User: The target is a cytidyltransferase-like domain-containing protein from Eubacteriales.

Target sequence: MAKKFLGTVILPGMFDPVTTGHMNSLKYLSERSDKVYAVIMTLKSEEQNRWIPSETMKRLIEAAIADEKLDNVSVYIESEGWLAHSIETLGADGVARSFHPTINIEKEVELIQSVIELGIPLHLIPSHLELRSSHIRWLSEEQLMDEFKEQVPASVYRYIQENIG

Starting nanobody, numbered sequentially: EVQLVESGGGVVQPGGSLRLSCAASGFPVGGYVMYWYRQAAGIERELIASINPKGTTTYVDSVKGRFTISRDNSENTMYLQMNSLRAEDTGLYYCARRPSDDYVWLRDYLYWGQGTLVTVSS

Predicted starting complex, target first:
Amino acid sequence: MAKKFLGTVILPGMFDPVTTGHMNSLKYLSERSDKVYAVIMTLKSEEQNRWIPSETMKRLIEAAIADEKLDNVSVYIESEGWLAHSIETLGADGVARSFHPTINIEKEVELIQSVIELGIPLHLIPSHLELRSSHIRWLSEEQLMDEFKEQVPASVYRYIQENIG
Amino acid sequence: EVQLVESGGGVVQPGGSLRLSCAASGFPVGGYVMYWYRQAAGIERELIASINPKGTTTYVDSVKGRFTISRDNSENTMYLQMNSLRAEDTGLYYCARRPSDDYVWLRDYLYWGQGTLVTVSS
């Protein structure tokens, strides 16, 4: 088969939790790439502050990938917290970023500059406007489980019900 | 718009207590990792305490047992109870929020309040 336009691409994020928006972005990339990595960005010193542990989230995303039949998508945990380390380790040809029309433009420009300084293409991909992970965490704390059921993969929703609340 | 406003600073004698507040707007405080930092004159801001959405707290050794971080989600406010204050606790105290999930790899992108001054002197 011909090489797909994006080659090997990484989608970095906190994924705490992963959302259906993230999964839709991975599907979009999967259709246009030879290989996609969902890269869980974490620092060892910040792991205790995750809502869902990174190793657990990796397994839950892998279950969601299997459910969606995304055969060229894998999960990588970046525990050094450096995007450059992930790029080198995974042999990435580019970094993907969802463009959200309601985000802080000044902070977005700073992020874009930081990726440009790494000397690698940045691919802005369509935003799938949905609840953000932070709002999902807040809704779970408020015992409003039905409000986000459709906003996370089934594996994630079940985990939250059984282990968090 | 994300905003953090600290209050409750003041002048206190050694051994005294203060309770700092961090009123948050534009986001639910219970959905993010929240921090207290302090900055003495001529020194970098140092992390002193954190609280995550599950309520798990962390403290640096210099404040452990004396300071307590907490939050009230209904008031959208985080607190720092400071007991047994010492002269070395003098400084500006900032609350901060972890970057949004979208900016997590830009580690220096904390959202900051304006700070509230704590002075411990006799």

Reply: All structures and binding effects here are computed from modelled interfaces rather than measured.

User: The first candidate is Y109F, in the binder's CDR3. The start, our reference, has no reliable pose to show what Y109 touches. Is predicted binding tighter or looser?

Reply: Neither; it roughly matches the reference, which stays. F109 lies against target K107 and E110, and the tyrosine hydroxyl seems dispensable.

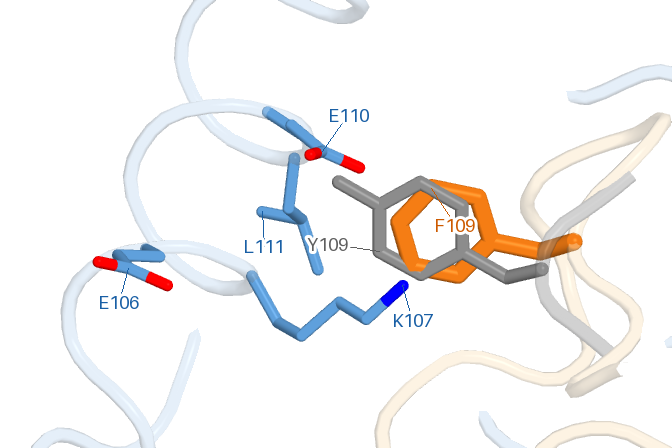
Y109F near target K107 and E110, with the old side chain gray, the new one orange and target residues blue. In every panel, a dashed line is a polar contact in that particular model; the description keeps to bonds found in a majority of the models.

User: P28A+Y32L+Y103M changes CDR1 and CDR3, again with the old contacts unknown. Does it improve predicted binding, or is it a liability?

Reply: It's a liability. No reliable pose emerges to explain why.

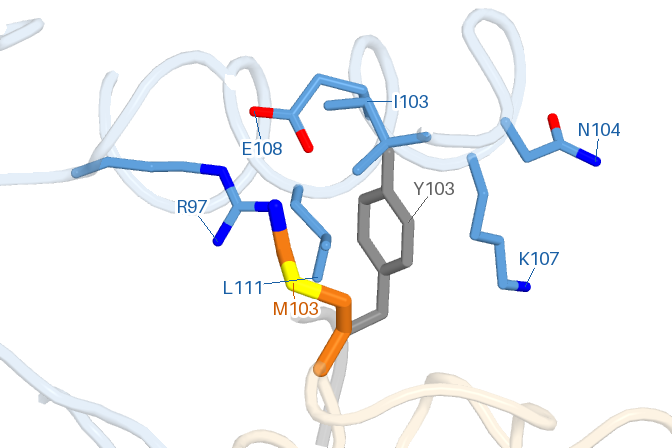
Y103M near target K107, E108 and L111.

User: Where does Y103N+Y109F, replacing two of those unplaced tyrosines, land relative to the reference?

Reply: Below it in the predictions, still without a clear pose. Since Y109F alone is neutral, losing the ring at 103 is the likelier cause.

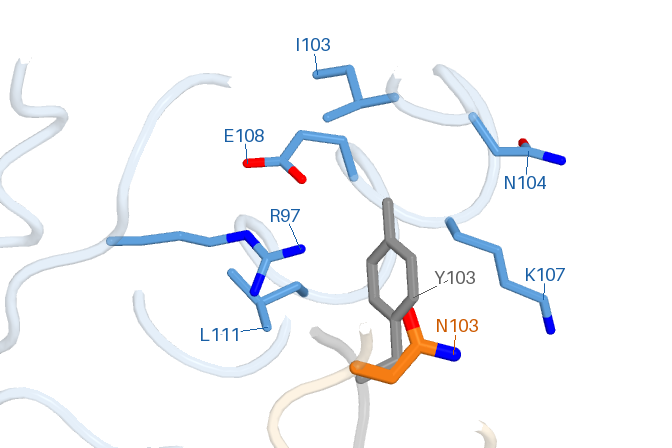
Y103N near target K107, E108 and L111.

User: What does S100D, at a CDR3 serine with unknown contacts, do to predicted affinity?

Reply: Raises it, making this candidate the reference. The binder now takes a defined pose, though D100 has no consistent partner. Its charge may suit the site's basic residues, but the contacts don't establish that.

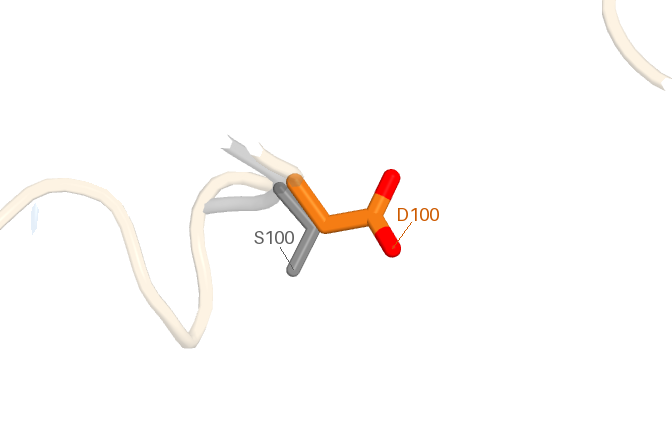
S100D, with no target residue close enough to draw.

User: In CDR2, N52 grazes target Q48 and N49. In CDR3, D102 hydrogen-bonds to target R97 and H100 and forms a salt bridge with R132. Before I order N52I+D102L, is it expected to hurt binding?

Reply: Yes, predicted binding suffers badly, and the pose becomes uncertain. Leucine cannot keep the salt bridge, a plausible cause, though N52I may contribute.

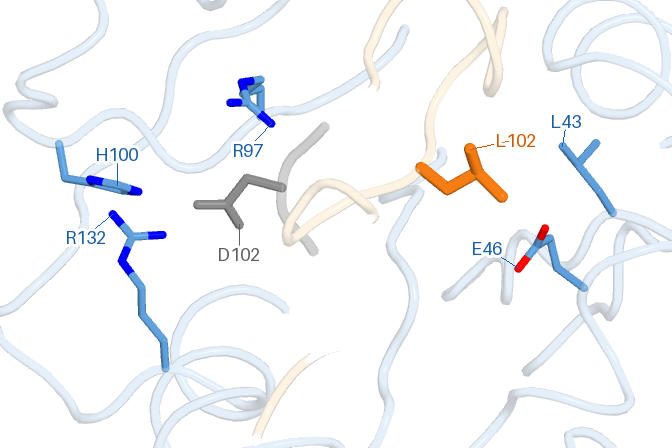
D102L laid onto the reference pose, near target R97, H100 and R132.

User: Binder D101 touches target M14 and pairs with R137, while binder Y103 rests against target K107, E108 and L111, hydrogen-bonding to E108. Is D101A+Y103L predicted to bind tighter or looser?

Reply: Far looser, with no dependable pose. A salt bridge and a hydrogen-bonding ring go together, so either loss could be responsible.

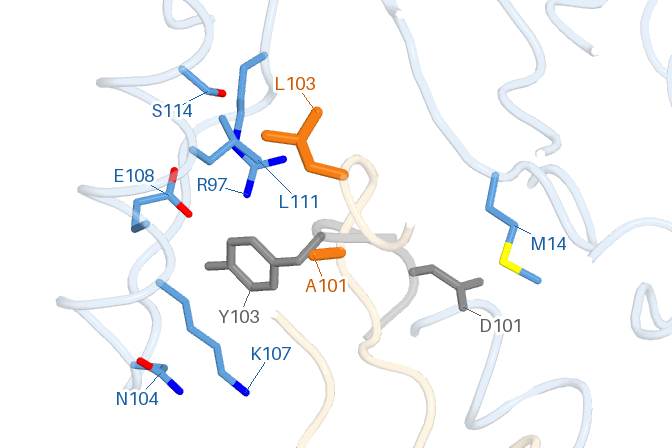
D101A+Y103L laid onto the reference pose, near target M14, K107 and E108.

User: D101Y+V104I+Y109R replaces that same aspartate, plus V104, which touches target M14, and Y109, now against target K107 and E110. Improvement or liability?

Reply: A severe predicted liability, leaving the pose unresolved. Losing the charge pair with target R137 is one suspect, but no substitution is isolated.

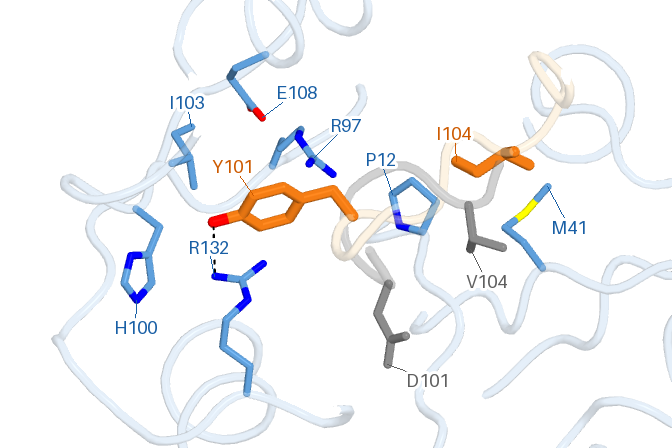
D101Y+V104I near target P12, M41, R97 and R132.

User: K54 in CDR2 leans on target W51 and hydrogen-bonds to its backbone; binder D102 engages target R97, H100 and R132. Where does K54F+D102E land?

Reply: Above the reference in predicted binding, so both carry forward. F54 keeps the W51 packing without the hydrogen bond. E102 loses target H100 but retains the R97 bond and R132 salt bridge, adding packing against R132. Binder N52 gains a hydrogen bond to target N49. Glutamate's longer reach may help, though the credit can't be divided.

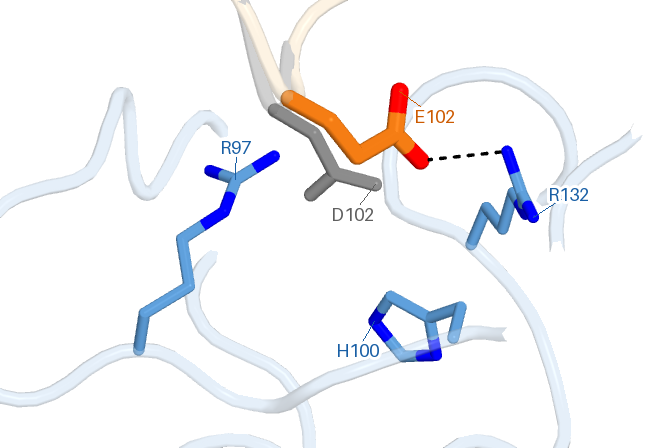
D102E near target R97, H100 and R132.

User: What does D101L alone, at the contact with target M14 and R137, do to affinity?

Reply: Lowers predicted affinity sharply, and no clear pose remains. Leucine could pack against methionine but cannot form a salt bridge, suggesting the carboxylate matters.

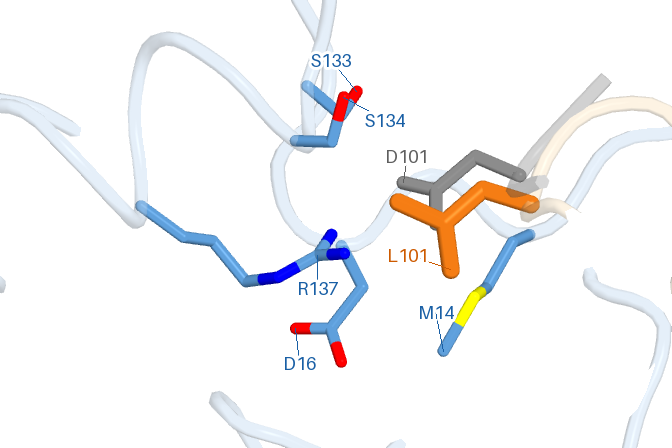
D101L near target M14, S134 and R137.

User: S50 in CDR2 has no regular target partner. Before I put S50L on the order sheet, does it hurt?

Reply: Yes, predicted binding suffers greatly and the pose is uncertain. No lost serine contact explains this; leucine may crowd its neighbours.

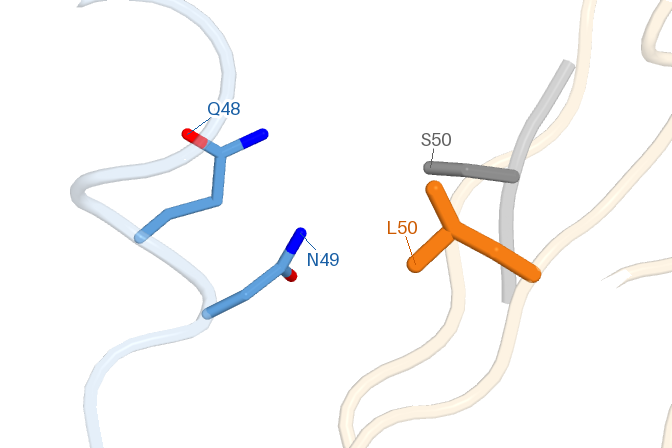
S50L near target Q48 and N49.

User: Y35 in CDR1 hydrogen-bonds to target E46, as binder Y103 does to target E108. Is Y35N+Y103K tighter or looser?

Reply: Much looser, as modelled, with no settled pose. Neither replacement offers a ring that holds a hydroxyl out toward glutamate, and either loss could matter.

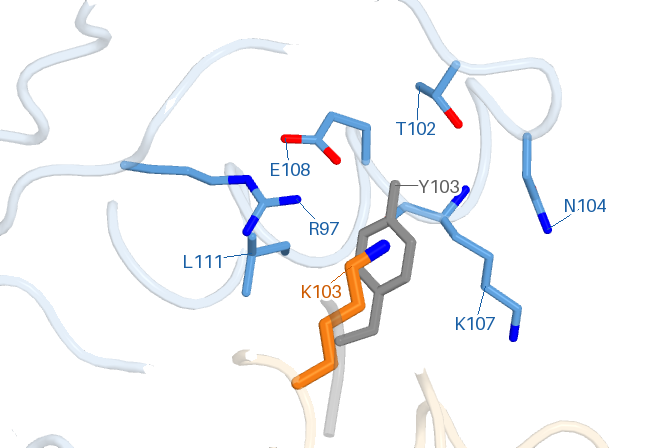
Y103K near target R97, K107 and E108.

User: In CDR3, W105 nestles among target P12, M41, L83, L111 and V115, while binder Y103 and Y111 both touch target K107. Is Y103I+W105P+Y111A an improvement or a liability?

Reply: A major predicted liability, without a trustworthy pose. Removing three aromatics probably strips away packing, and proline may distort the loop.

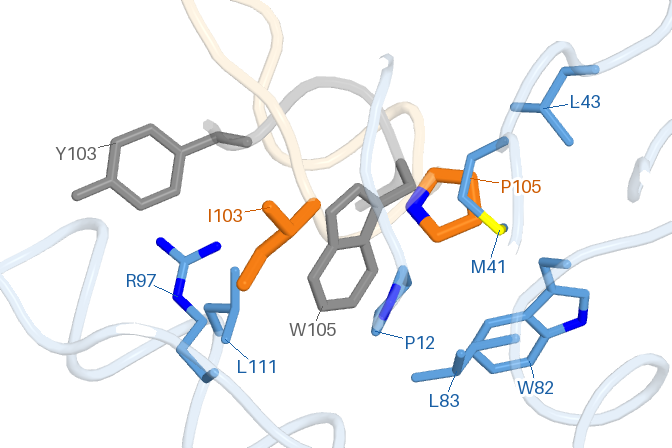
Y103I+W105P laid onto the reference pose, near target P12, M41, L83 and L111.

User: Also in CDR3, V104 touches target M14, R107 lacks a stable partner, and Y109 touches target E110. Where does V104I+R107P+Y109W land?

Reply: Above the reference in the predictions, and replaces it. I104 stays on target M14, P107 meets target S114, and W109 lies against target L43 and E46. Larger hydrophobic groups and a stiffer loop could each contribute.

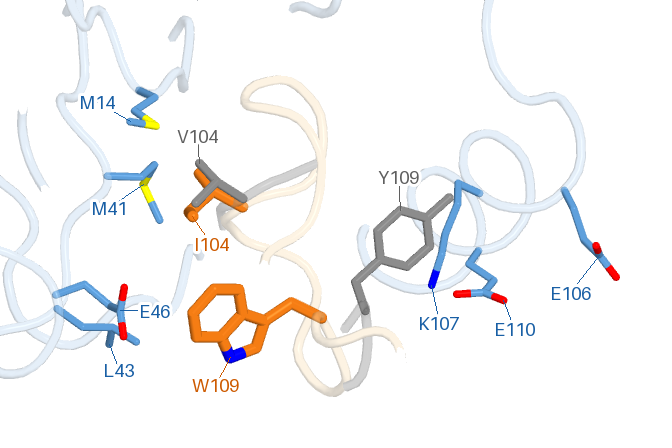
V104I+Y109W near target M14, L43, E46 and E110.

User: Binder Y103 now also hydrogen-bonds to the backbone of target N104, and W105 keeps its hydrophobic pocket. What does Y103W+W105I do to affinity?

Reply: Lowers predicted affinity steeply, leaving no reliable pose. Tryptophan lacks tyrosine's hydroxyl, and isoleucine may underfill the pocket.

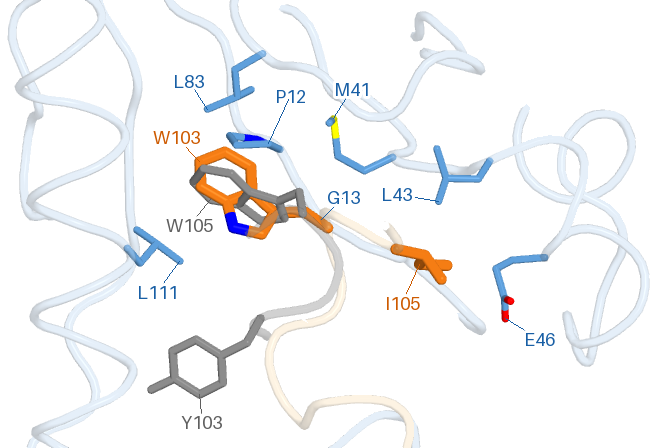
Y103W+W105I laid onto the reference pose, near target P12, M41, L83 and L111.

User: Binder F54 rests on target W51, and R98 in CDR3 only brushes target M14, E46 and N49. Before I order F54K+R98Q, does it hurt?

Reply: No, it's predicted to help, and becomes the reference. K54 regains its hydrogen bond to the W51 backbone, and Q98 skims target M14 and R137. In CDR1, P28 now meets target W138, while G31 and Y32 hydrogen-bond to target R137 and S134, respectively. Binder N52 loses its bond to target N49, P107 leaves target S114, and W109 leaves target E46. Removing positive charge near target R137 may let CDR1 approach, but neither substitution is tested alone.

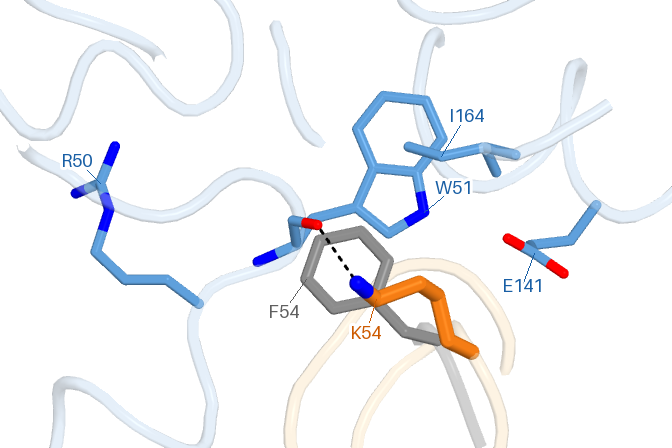
F54K near target R50 and W51, with the old binder laid onto the new pose.

User: P53 in CDR2 sits against target R137, the salt-bridge partner of binder D101. Is P53E+D101P tighter or looser?

Reply: Far looser by prediction, with an unresolved pose. An acid at 53 apparently cannot stand in for D101, though changing prolines may also reshape both loops.

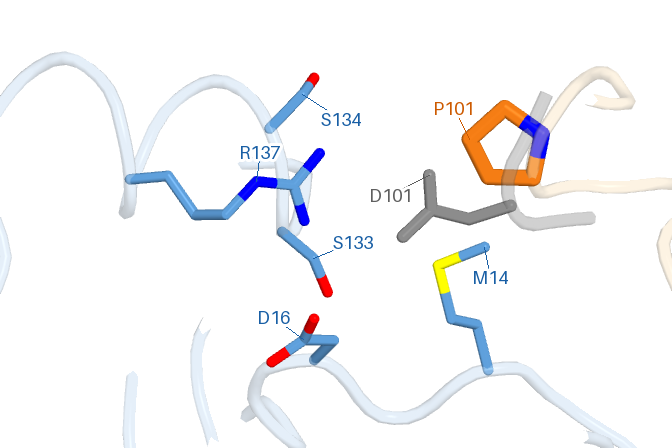
D101P near target M14, S134 and R137.

User: Binder G31 makes a backbone hydrogen bond to target R137. Does G31D improve binding, or is it a liability?

Reply: It's a large predicted liability. D31 has no lasting contact, and binder P28 and Y32 lose target W138 and S134, although W105 picks up target R97. CDR1 probably needs glycine's small size or flexibility to sit close.

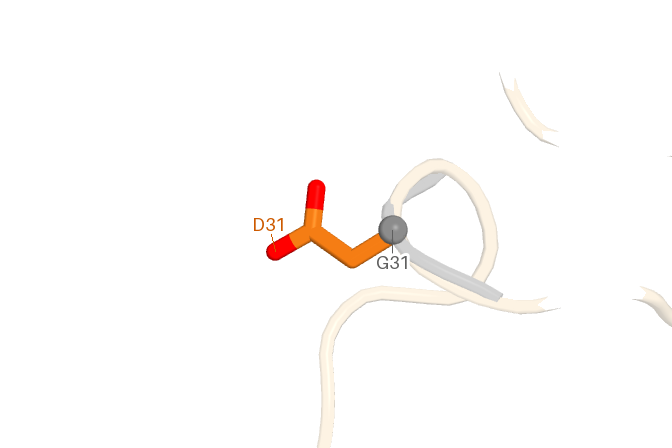
G31D, with the old binder laid onto the new pose and no target residue close enough to draw.

User: Binder D100 now forms a salt bridge with target K107, and W105 contacts target P12, M41, L83 and L111. Where does D100I+W105F land?

Reply: Far below the reference in predicted binding, with no clear pose. The missing charge, the smaller ring or both may be responsible.

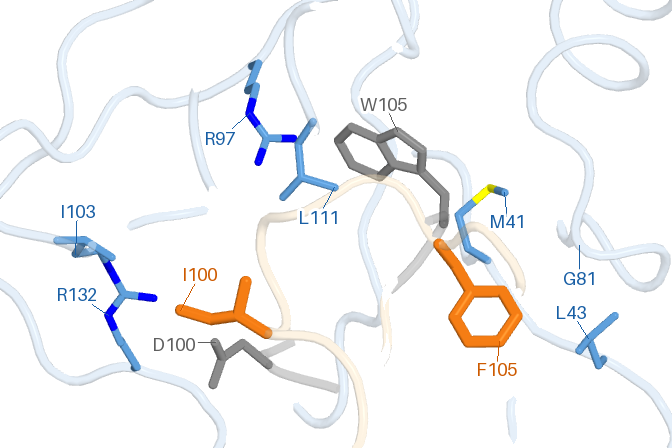
D100I+W105F near target M41, R97 and L111.

User: Which candidate is best overall?

Reply: The one carrying R98Q+S100D+D102E+V104I+R107P+Y109W, with K54 restored. It is predicted to bind far better than the start, with moderate confidence in its interface.

Final sequence: EVQLVESGGGVVQPGGSLRLSCAASGFPVGGYVMYWYRQAAGIERELIASINPKGTTTYVDSVKGRFTISRDNSENTMYLQMNSLRAEDTGLYYCARQPDDEYIWLPDWLYWGQGTLVTVSS

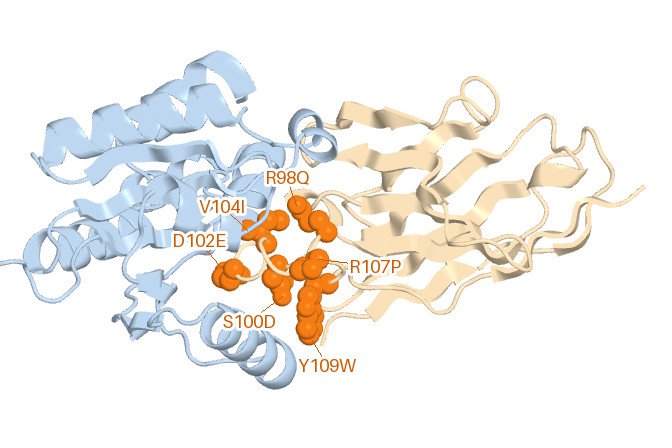
The final complex, with the target pale blue, the binder pale orange and side chains that differ from the start as orange spheres.

User: What does this target want from a binder?

Reply: The predictions favor an acidic CDR3 stretch, with D100, D101 and E102 facing target K107, R137 and R132, respectively. Single substitutions support the first two. Beside it they favor aromatic and hydrophobic side chains: Y103 bonding to target E108, I104 against target M14, W105 among target P12, M41, L83 and L111, and W109 and Y111 along target K107. That evidence comes mostly from combined substitutions.

Around this core, binder Y32, Y35 and K54 supply hydrogen bonds to target S134, E46 and the W51 backbone. The predictions disfavor removing the CDR3 acids, replacing Y103, shrinking W105, putting leucine at binder position 50, or trading G31 for aspartate.